# Changing a minibinder against an Aeromonas immunity protein

The surface this binder covers is a stretch of helices and neighbouring loops on a Rap1a/Tai family immunity protein from Aeromonas. The target sequence may be just one domain of that protein.

Target: MNTVNNLLAGSMLFLGALFPFTASAAFYSGNDLIEVCESTKSDPVYFQKSSECRAYIAGVYDSFTGYEFCPPQDVTMGQVVKIAKKYISNNPELTHKQAMVLVLSSLIDAFPCKKNN

Starting minibinder, 80 residues: SLMAFLLNEKGRKEFVEKNRELFRKYGIDDKDENEVDSLFLEFIAFLRARGVDARGDPEDPEYARRIREEFAEFLRRRAA

The predicted pose of the binder on its target:
């Protein structure tokens, strides 16, 4: 890191406002998700990867819960993360697909919504 | 649900086959799994914005017909 970064931090904020950011979960594959979700404590950036894993899965969960899957009200995010990780582990032939599709598929499978009642 | 059907391997292939002519008409590469999955996620968002119930039974003939009509409209607007 050099001293130019401190001055550019203010400029980058203004430039960031001028450029459209198209961060999309569609480019993040199941293999990318495995990389951050299956890290071990011996990894120097384990906490960063674990937080990334949890944040990604939580984001998909929060975006679609109650619309395409219907979890019980006392479900925990830890449980949700475990469900997604298990699904990917059990379906290695699918890990090239978009991570969002895999997470959605795992949650739809685990928590189907009732049509009636 | 419709999303469960469309994101499932079997349901996706069935829907693509039943709508083959629309895929050809709009130049959608049905062999590109990520393109088709992204298209279906966009389609679900389109249905949500129009108030169409995406939780219906895709095996119900009346619901399936309605969804095919919505898919044709979705693609028409997407191409415009």
């Amino acid at each position: 890191m050099n001293t130019v970064n401190n001055l550019l931090a203010g400029s980058m904020l203004f430039l960031g406002a001028l450029f459209p950011f198209t961060a999309s979960a569609a480019f993040y594959s199941g293999n990318d998700l495995i990389e951050v979700c299956e890290s071990t404590k011996s990894d120097p950036v384990y906490f960063q990867k674990s937080s990334e894993c949890r944040a990604y899965i939580a984001g998909v969960y929060d975006s679609f819960t109650g619309y395409e899957f219907c979890p019980p009200q006392d479900v925990t995010m830890g449980q949700v993360v475990k469900i997604a990780k298990k699904y990917i582990s059990n379906n290695p032939e699918l890990t090239h697909k978009q991570a969002m599709v895999l997470v959605l598929s795992s949650l739809i499978d685990a928590f189907p919504c009732k049509k009636n009642n | 649900s419709l999303m469960a059907f469309l994101l499932n391997e079997k349901g996706r292939k069935e829907f693509v086959e039943k709508n083959r002519e629309l895929f050809r008409k709009y130049g959608i590469d049905d062999k590109d799994e990520n393109e088709v999955d992204s298209l279906f996620l966009e389609f679900i968002a389109f249905l949500r914005a129009r108030g169409v119930d995406a939780r219906g039974d895709p095996e119900d003939p009346e619901y399936a017909r309605r969804i095919r009509e919505e898919f044709a409209e979705f693609l028409r607007r997407r191409a415009a």

Every structure and binding effect described here is predicted by computer, and none is measured. Each design makes one change to the parent, the best design so far, and is compared with it.

## Ala54Gly

The binder's Ala54 sits in a loop, resting against target Tyr67. What happens without its methyl group?

The change is predicted to be tolerated, and the parent stays. Gly54 hydrogen-bonds to Tyr67 through its backbone, while binder Glu33 loses a hydrogen bond to target His96. Gains and losses may cancel.

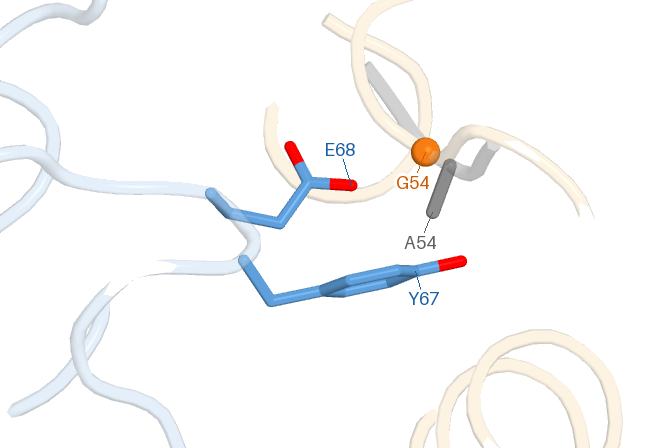
Ala54Gly near target Tyr67 and Glu68, with the old binder overlaid on the new pose, the old side chain gray, the new residue orange and target residues blue. These views use one predicted model apiece and draw its polar contacts as dashes; the discussion ignores those that don't recur across predictions.

## Val52Ile

In the same loop, Val52 only grazes target Tyr67. Does a larger branched side chain matter?

Predicted binding is about the same, so valine remains. Ile52 finds no lasting partner, which probably explains the indifference, although binder Leu41 now meets target Met100.

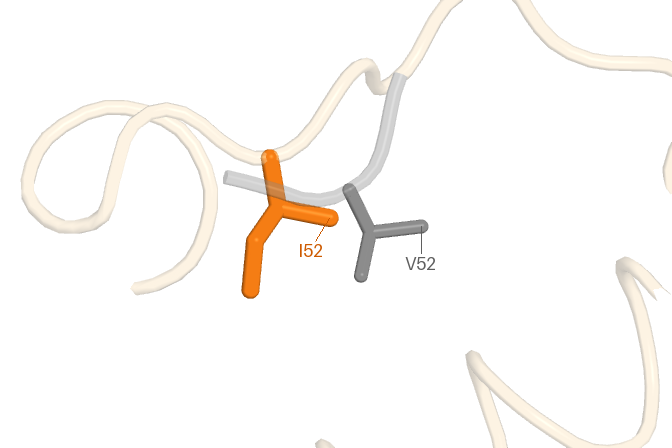
Val52Ile, with no target residue near enough to be drawn.

## Arg48Lys

Arg48, on the binder's third helix, lies against target Tyr67. How does lysine compare?

It outperforms arginine in silico, and this design becomes the parent. Lys48 keeps the contact and adds a hydrogen bond from its own backbone to Tyr67. Elsewhere, the backbone of binder Met3 bonds to target Glu68, Leu41 meets target Met100 and Ile44 meets target Phe64, while Glu33 loses its bond to target His96. The slimmer side chain may let the helix settle more snugly.

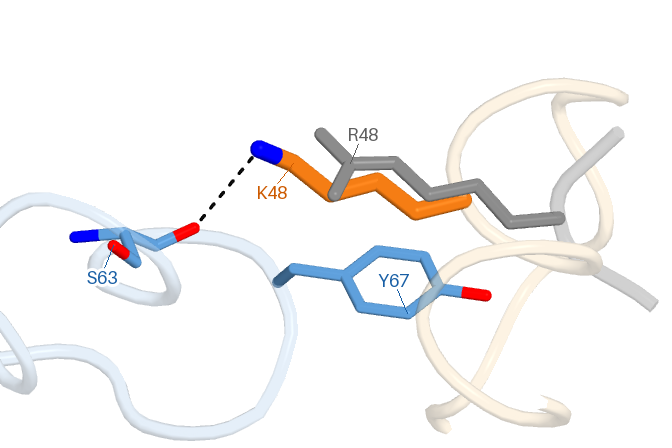
Arg48Lys beside target Ser63 and Tyr67.

## Lys48Leu

Lys48 leans on target Tyr67 and bonds to it through the binder's backbone. What does a purely hydrophobic side chain do here?

Leucine is predicted to be severely damaging and is dropped. The binder can no longer be placed reliably, so its contacts cannot be read. A short, branched side chain may lack the reach or polar tip this site needs.

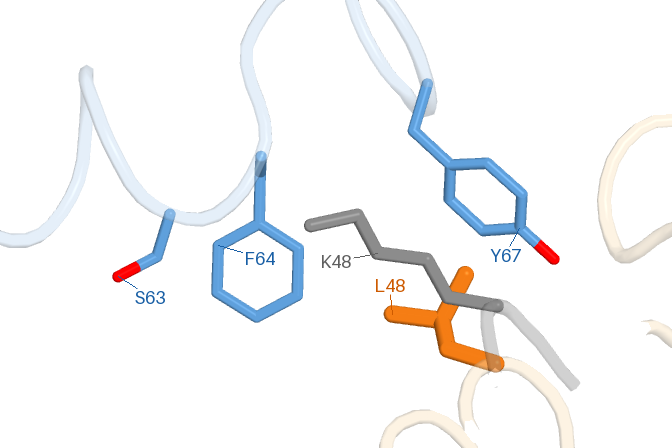
Lys48Leu with target Ser63, Phe64 and Tyr67.

## Glu33Phe

In the current parent, Glu33 on the third helix forms a salt bridge with target Lys97. How does an aromatic ring fare instead?

This design is a poorer predicted binder, so glutamate stays. Phe33 lies against Lys97, but nonpolar contact seemingly cannot make up for the lost charge pair.

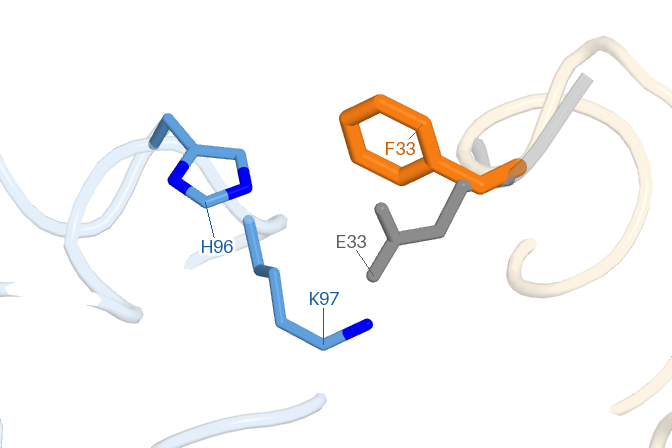
Glu33Phe near target His96 and Lys97.

## Met3Asn

Met3, on the first helix, nestles against target Glu68, Leu104 and Ile108, and its backbone bonds to Glu68. What follows from making it small and polar?

The design underperforms in silico and is set aside. Its position on the target is uncertain. Asparagine probably covers the hydrophobic Leu104 and Ile108 less well than long, flexible methionine.

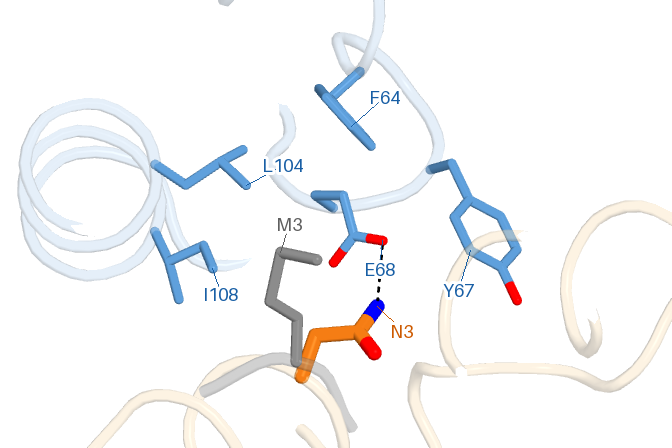
Met3Asn among target Phe64, Tyr67, Glu68, Leu104 and Ile108.

## Ala4Arg

Next door, Ala4 just brushes target Ile108. What is the effect of a long, positive side chain?

Arginine is predicted to be tolerated, with no clear gain, and alanine is kept. Arg4 touches target Ile108 and Asp109, bonds to the backbone of the former and forms a salt bridge with the latter. However, binder Arg12 now lies near target Lys97, and repulsion between these positive charges may offset the benefit.

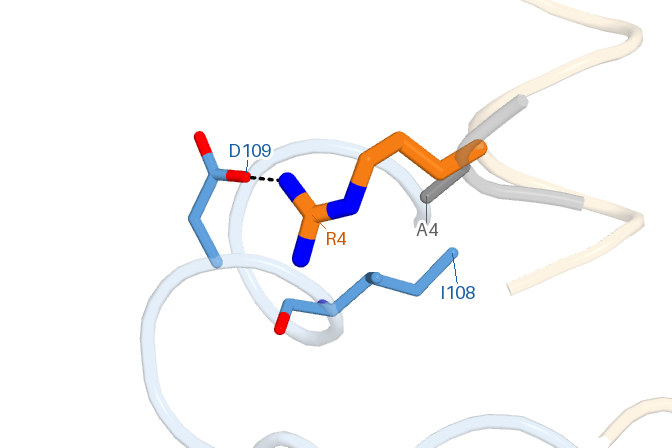
Ala4Arg beside target Ile108 and Asp109.

## Glu33Gln

Glu33 pairs with target Lys97. What if the shape stays and the charge goes?

Glutamine is predicted to bind worse and is not kept. Gln33 holds no persistent target contact, though binder Leu7 gains one with target Leu104. Since glutamine is so close to glutamate in size, the negative charge is probably what counts.

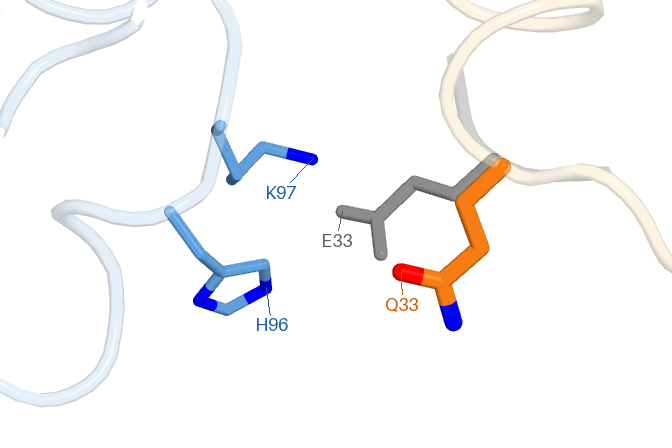
Glu33Gln near target His96 and Lys97.

## Glu33Tyr

How does a ring bearing a hydroxyl compare with Glu33 and its salt bridge to target Lys97?

Tyrosine is predicted to be damaging, and the parent stands. No dependable binding arrangement emerges. Like phenylalanine and glutamine, tyrosine is neutral, which again points to the missing charge.

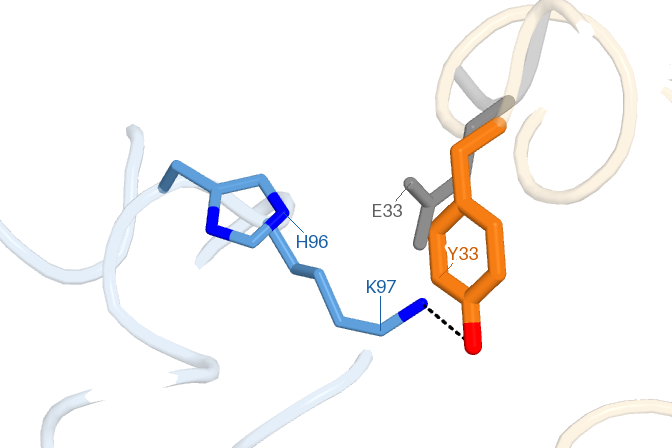
Glu33Tyr near target His96 and Lys97.

## Arg55Tyr

The binder's loop residue Arg55 rests on target Cys113 in the parent. What does tyrosine do in its place?

The design is a far poorer predicted binder, so arginine stays. The modelled complex is too uncertain to show why. Arginine's flexibility or charge may suit the acidic neighbourhood of target Glu68, but that is a guess.

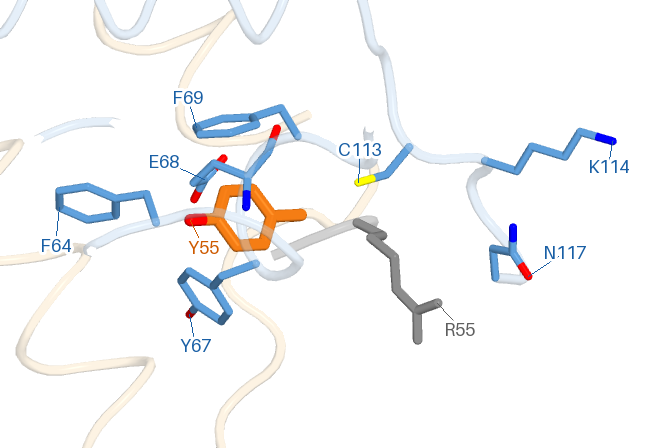
Arg55Tyr overlaid on the parent's pose, with target Phe64, Tyr67, Glu68, Phe69, Cys113, Lys114 and Asn117.

## Ser38Asp

Ser38, on the third helix, hydrogen-bonds to target Gln98. How does a negatively charged partner compare?

Aspartate is predicted to bind worse and is discarded. The binder's placement becomes doubtful. The larger group may fit poorly, or its charge may be unwelcome beside the binder's own Asp37.

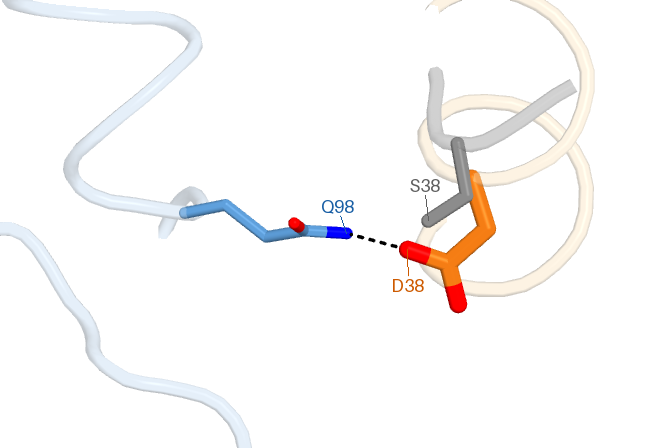
Ser38Asp beside target Gln98.

## Lys48Trp

Lys48 lies along the ring of target Tyr67, with a backbone hydrogen bond to that residue. What happens with a large aromatic side chain here?

Tryptophan underperforms badly in silico, and lysine remains. There is no trustworthy complex to inspect. Leucine and tryptophan differ greatly in size but both lack a flexible chain with a charged tip, which may be their shared problem.

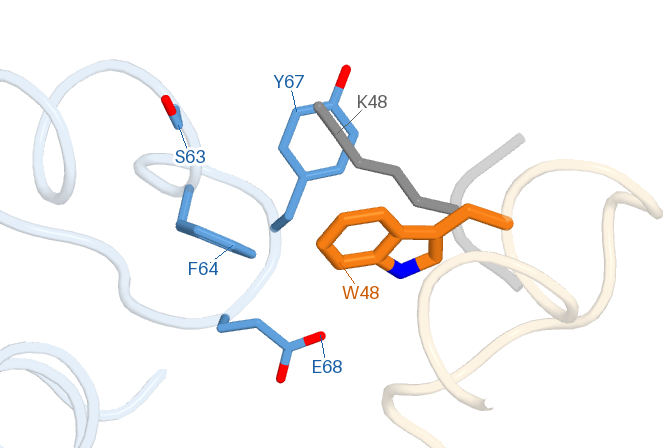
Lys48Trp with target Ser63, Phe64, Tyr67 and Glu68.

## Leu41Tyr

Leu41, midway along the third helix, touches target Met100. What does a ring do at this position?

Tyrosine is predicted to be strongly advantageous, giving a new parent. Tyr41 reaches target Phe64 and Leu104 as well as Met100. The binder shifts, bringing its Ala45 against target Phe64 and its Asn34 against target Gln98, though Arg12 also nears the like-charged target Lys97. The broad ring probably fills a hydrophobic hollow that leucine only partly occupied.

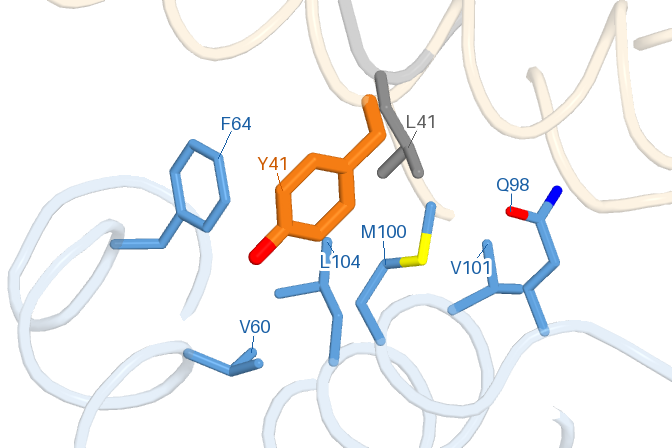
Leu41Tyr among target Val60, Phe64, Gln98, Met100, Val101 and Leu104.

## Lys48Arg

In this parent, Lys48 bonds to the backbone of target Ser63 and keeps its packing and backbone bond with Tyr67. How does the original arginine fare alongside Tyr41?

The design is predicted to bind much worse, so lysine is retained. Arg48 makes the same contacts, which leaves the drop unexplained. Positive charge alone is evidently insufficient, and the bulkier tip may be harder to accommodate.

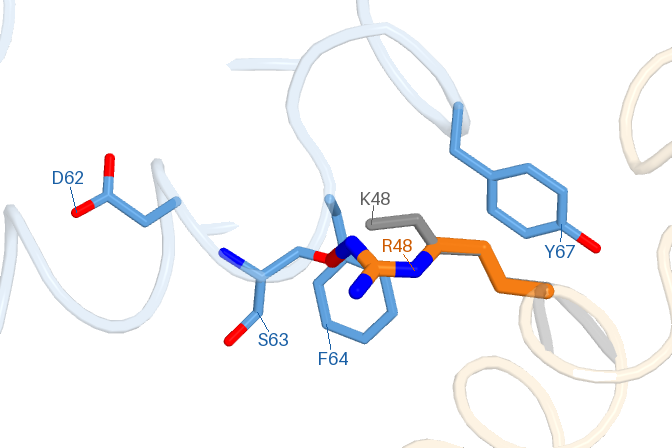
Lys48Arg with target Asp62, Ser63, Phe64 and Tyr67.

## Leu7Met

Leu7, on the first helix, sits against target Val101. Does an unbranched side chain make a difference?

Methionine gives a better predicted binder, which becomes the parent. Yet Met7 only skims Val101, so target contacts do not account for the gain. Its flexibility might ease packing within the binder.

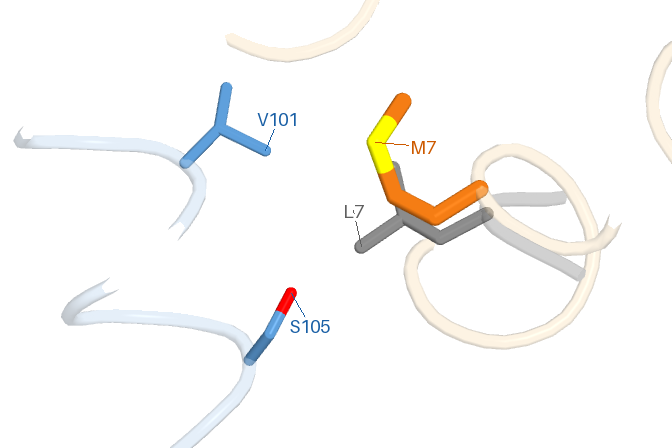
Leu7Met near target Val101 and Ser105.

## Ile44Gly

Ile44, on the third helix, presses against target Phe64, Tyr67 and Glu68. What happens when its side chain is removed?

The change is predicted to be highly damaging, and isoleucine stays. Gly44 scarcely reaches Phe64 and Tyr67, while binder Met3 loses target Ile108 and Ala45 loses Phe64. Glycine probably leaves a cavity and may also loosen the helix.

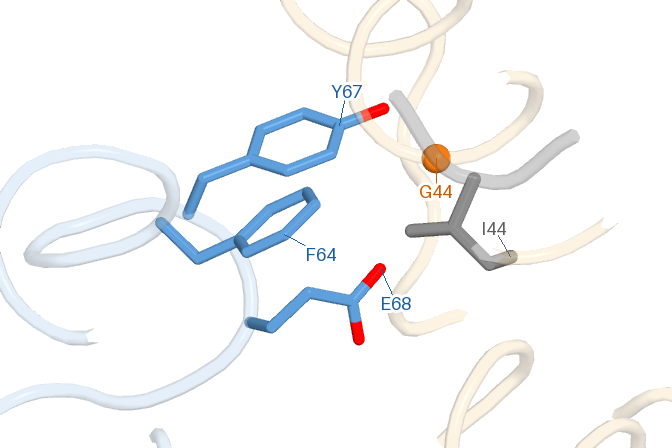
Ile44Gly with target Phe64, Tyr67 and Glu68.

## The resulting design

The best design carries Leu7Met/Leu41Tyr/Arg48Lys. It is a far better predicted binder than the start, and its interface is modelled with confidence.

Final sequence: SLMAFLMNEKGRKEFVEKNRELFRKYGIDDKDENEVDSLFYEFIAFLKARGVDARGDPEDPEYARRIREEFAEFLRRRAA

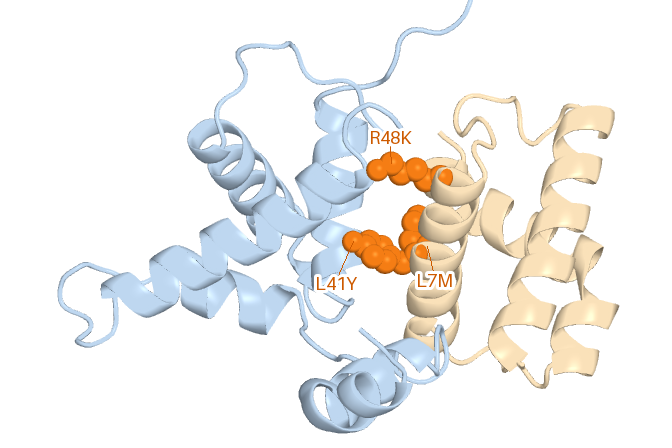
The whole final complex, with the target pale blue, the binder pale orange and the side chains that differ from the start as orange spheres.

## What this target wants from a binder

The predictions favor filling the target's hydrophobic patch. Binder Tyr41 supplies a broad ring for Phe64, Met100 and Leu104, Ile44 supplies nonpolar bulk against Phe64 and Tyr67, and Met3 reaches Leu104 and Ile108. At binder position 7, methionine is preferred to leucine, for unclear reasons.

Around that patch, they favor specific polar side chains on the binder: Lys48 beside target Ser63 and Tyr67, negatively charged Glu33 opposite target Lys97, small Ser38 near target Gln98, and Arg55 by target Cys113. Binder Asp37 also pairs with Lys97, but its importance is untested.

The changes tried at binder positions 4, 52 and 54 make little predicted difference, even when they add contacts. The predictions argue against a neutral residue at 33, asparagine at 3, aspartate at 38, glycine at 44, tyrosine at 55, and leucine, tryptophan or even arginine at 48.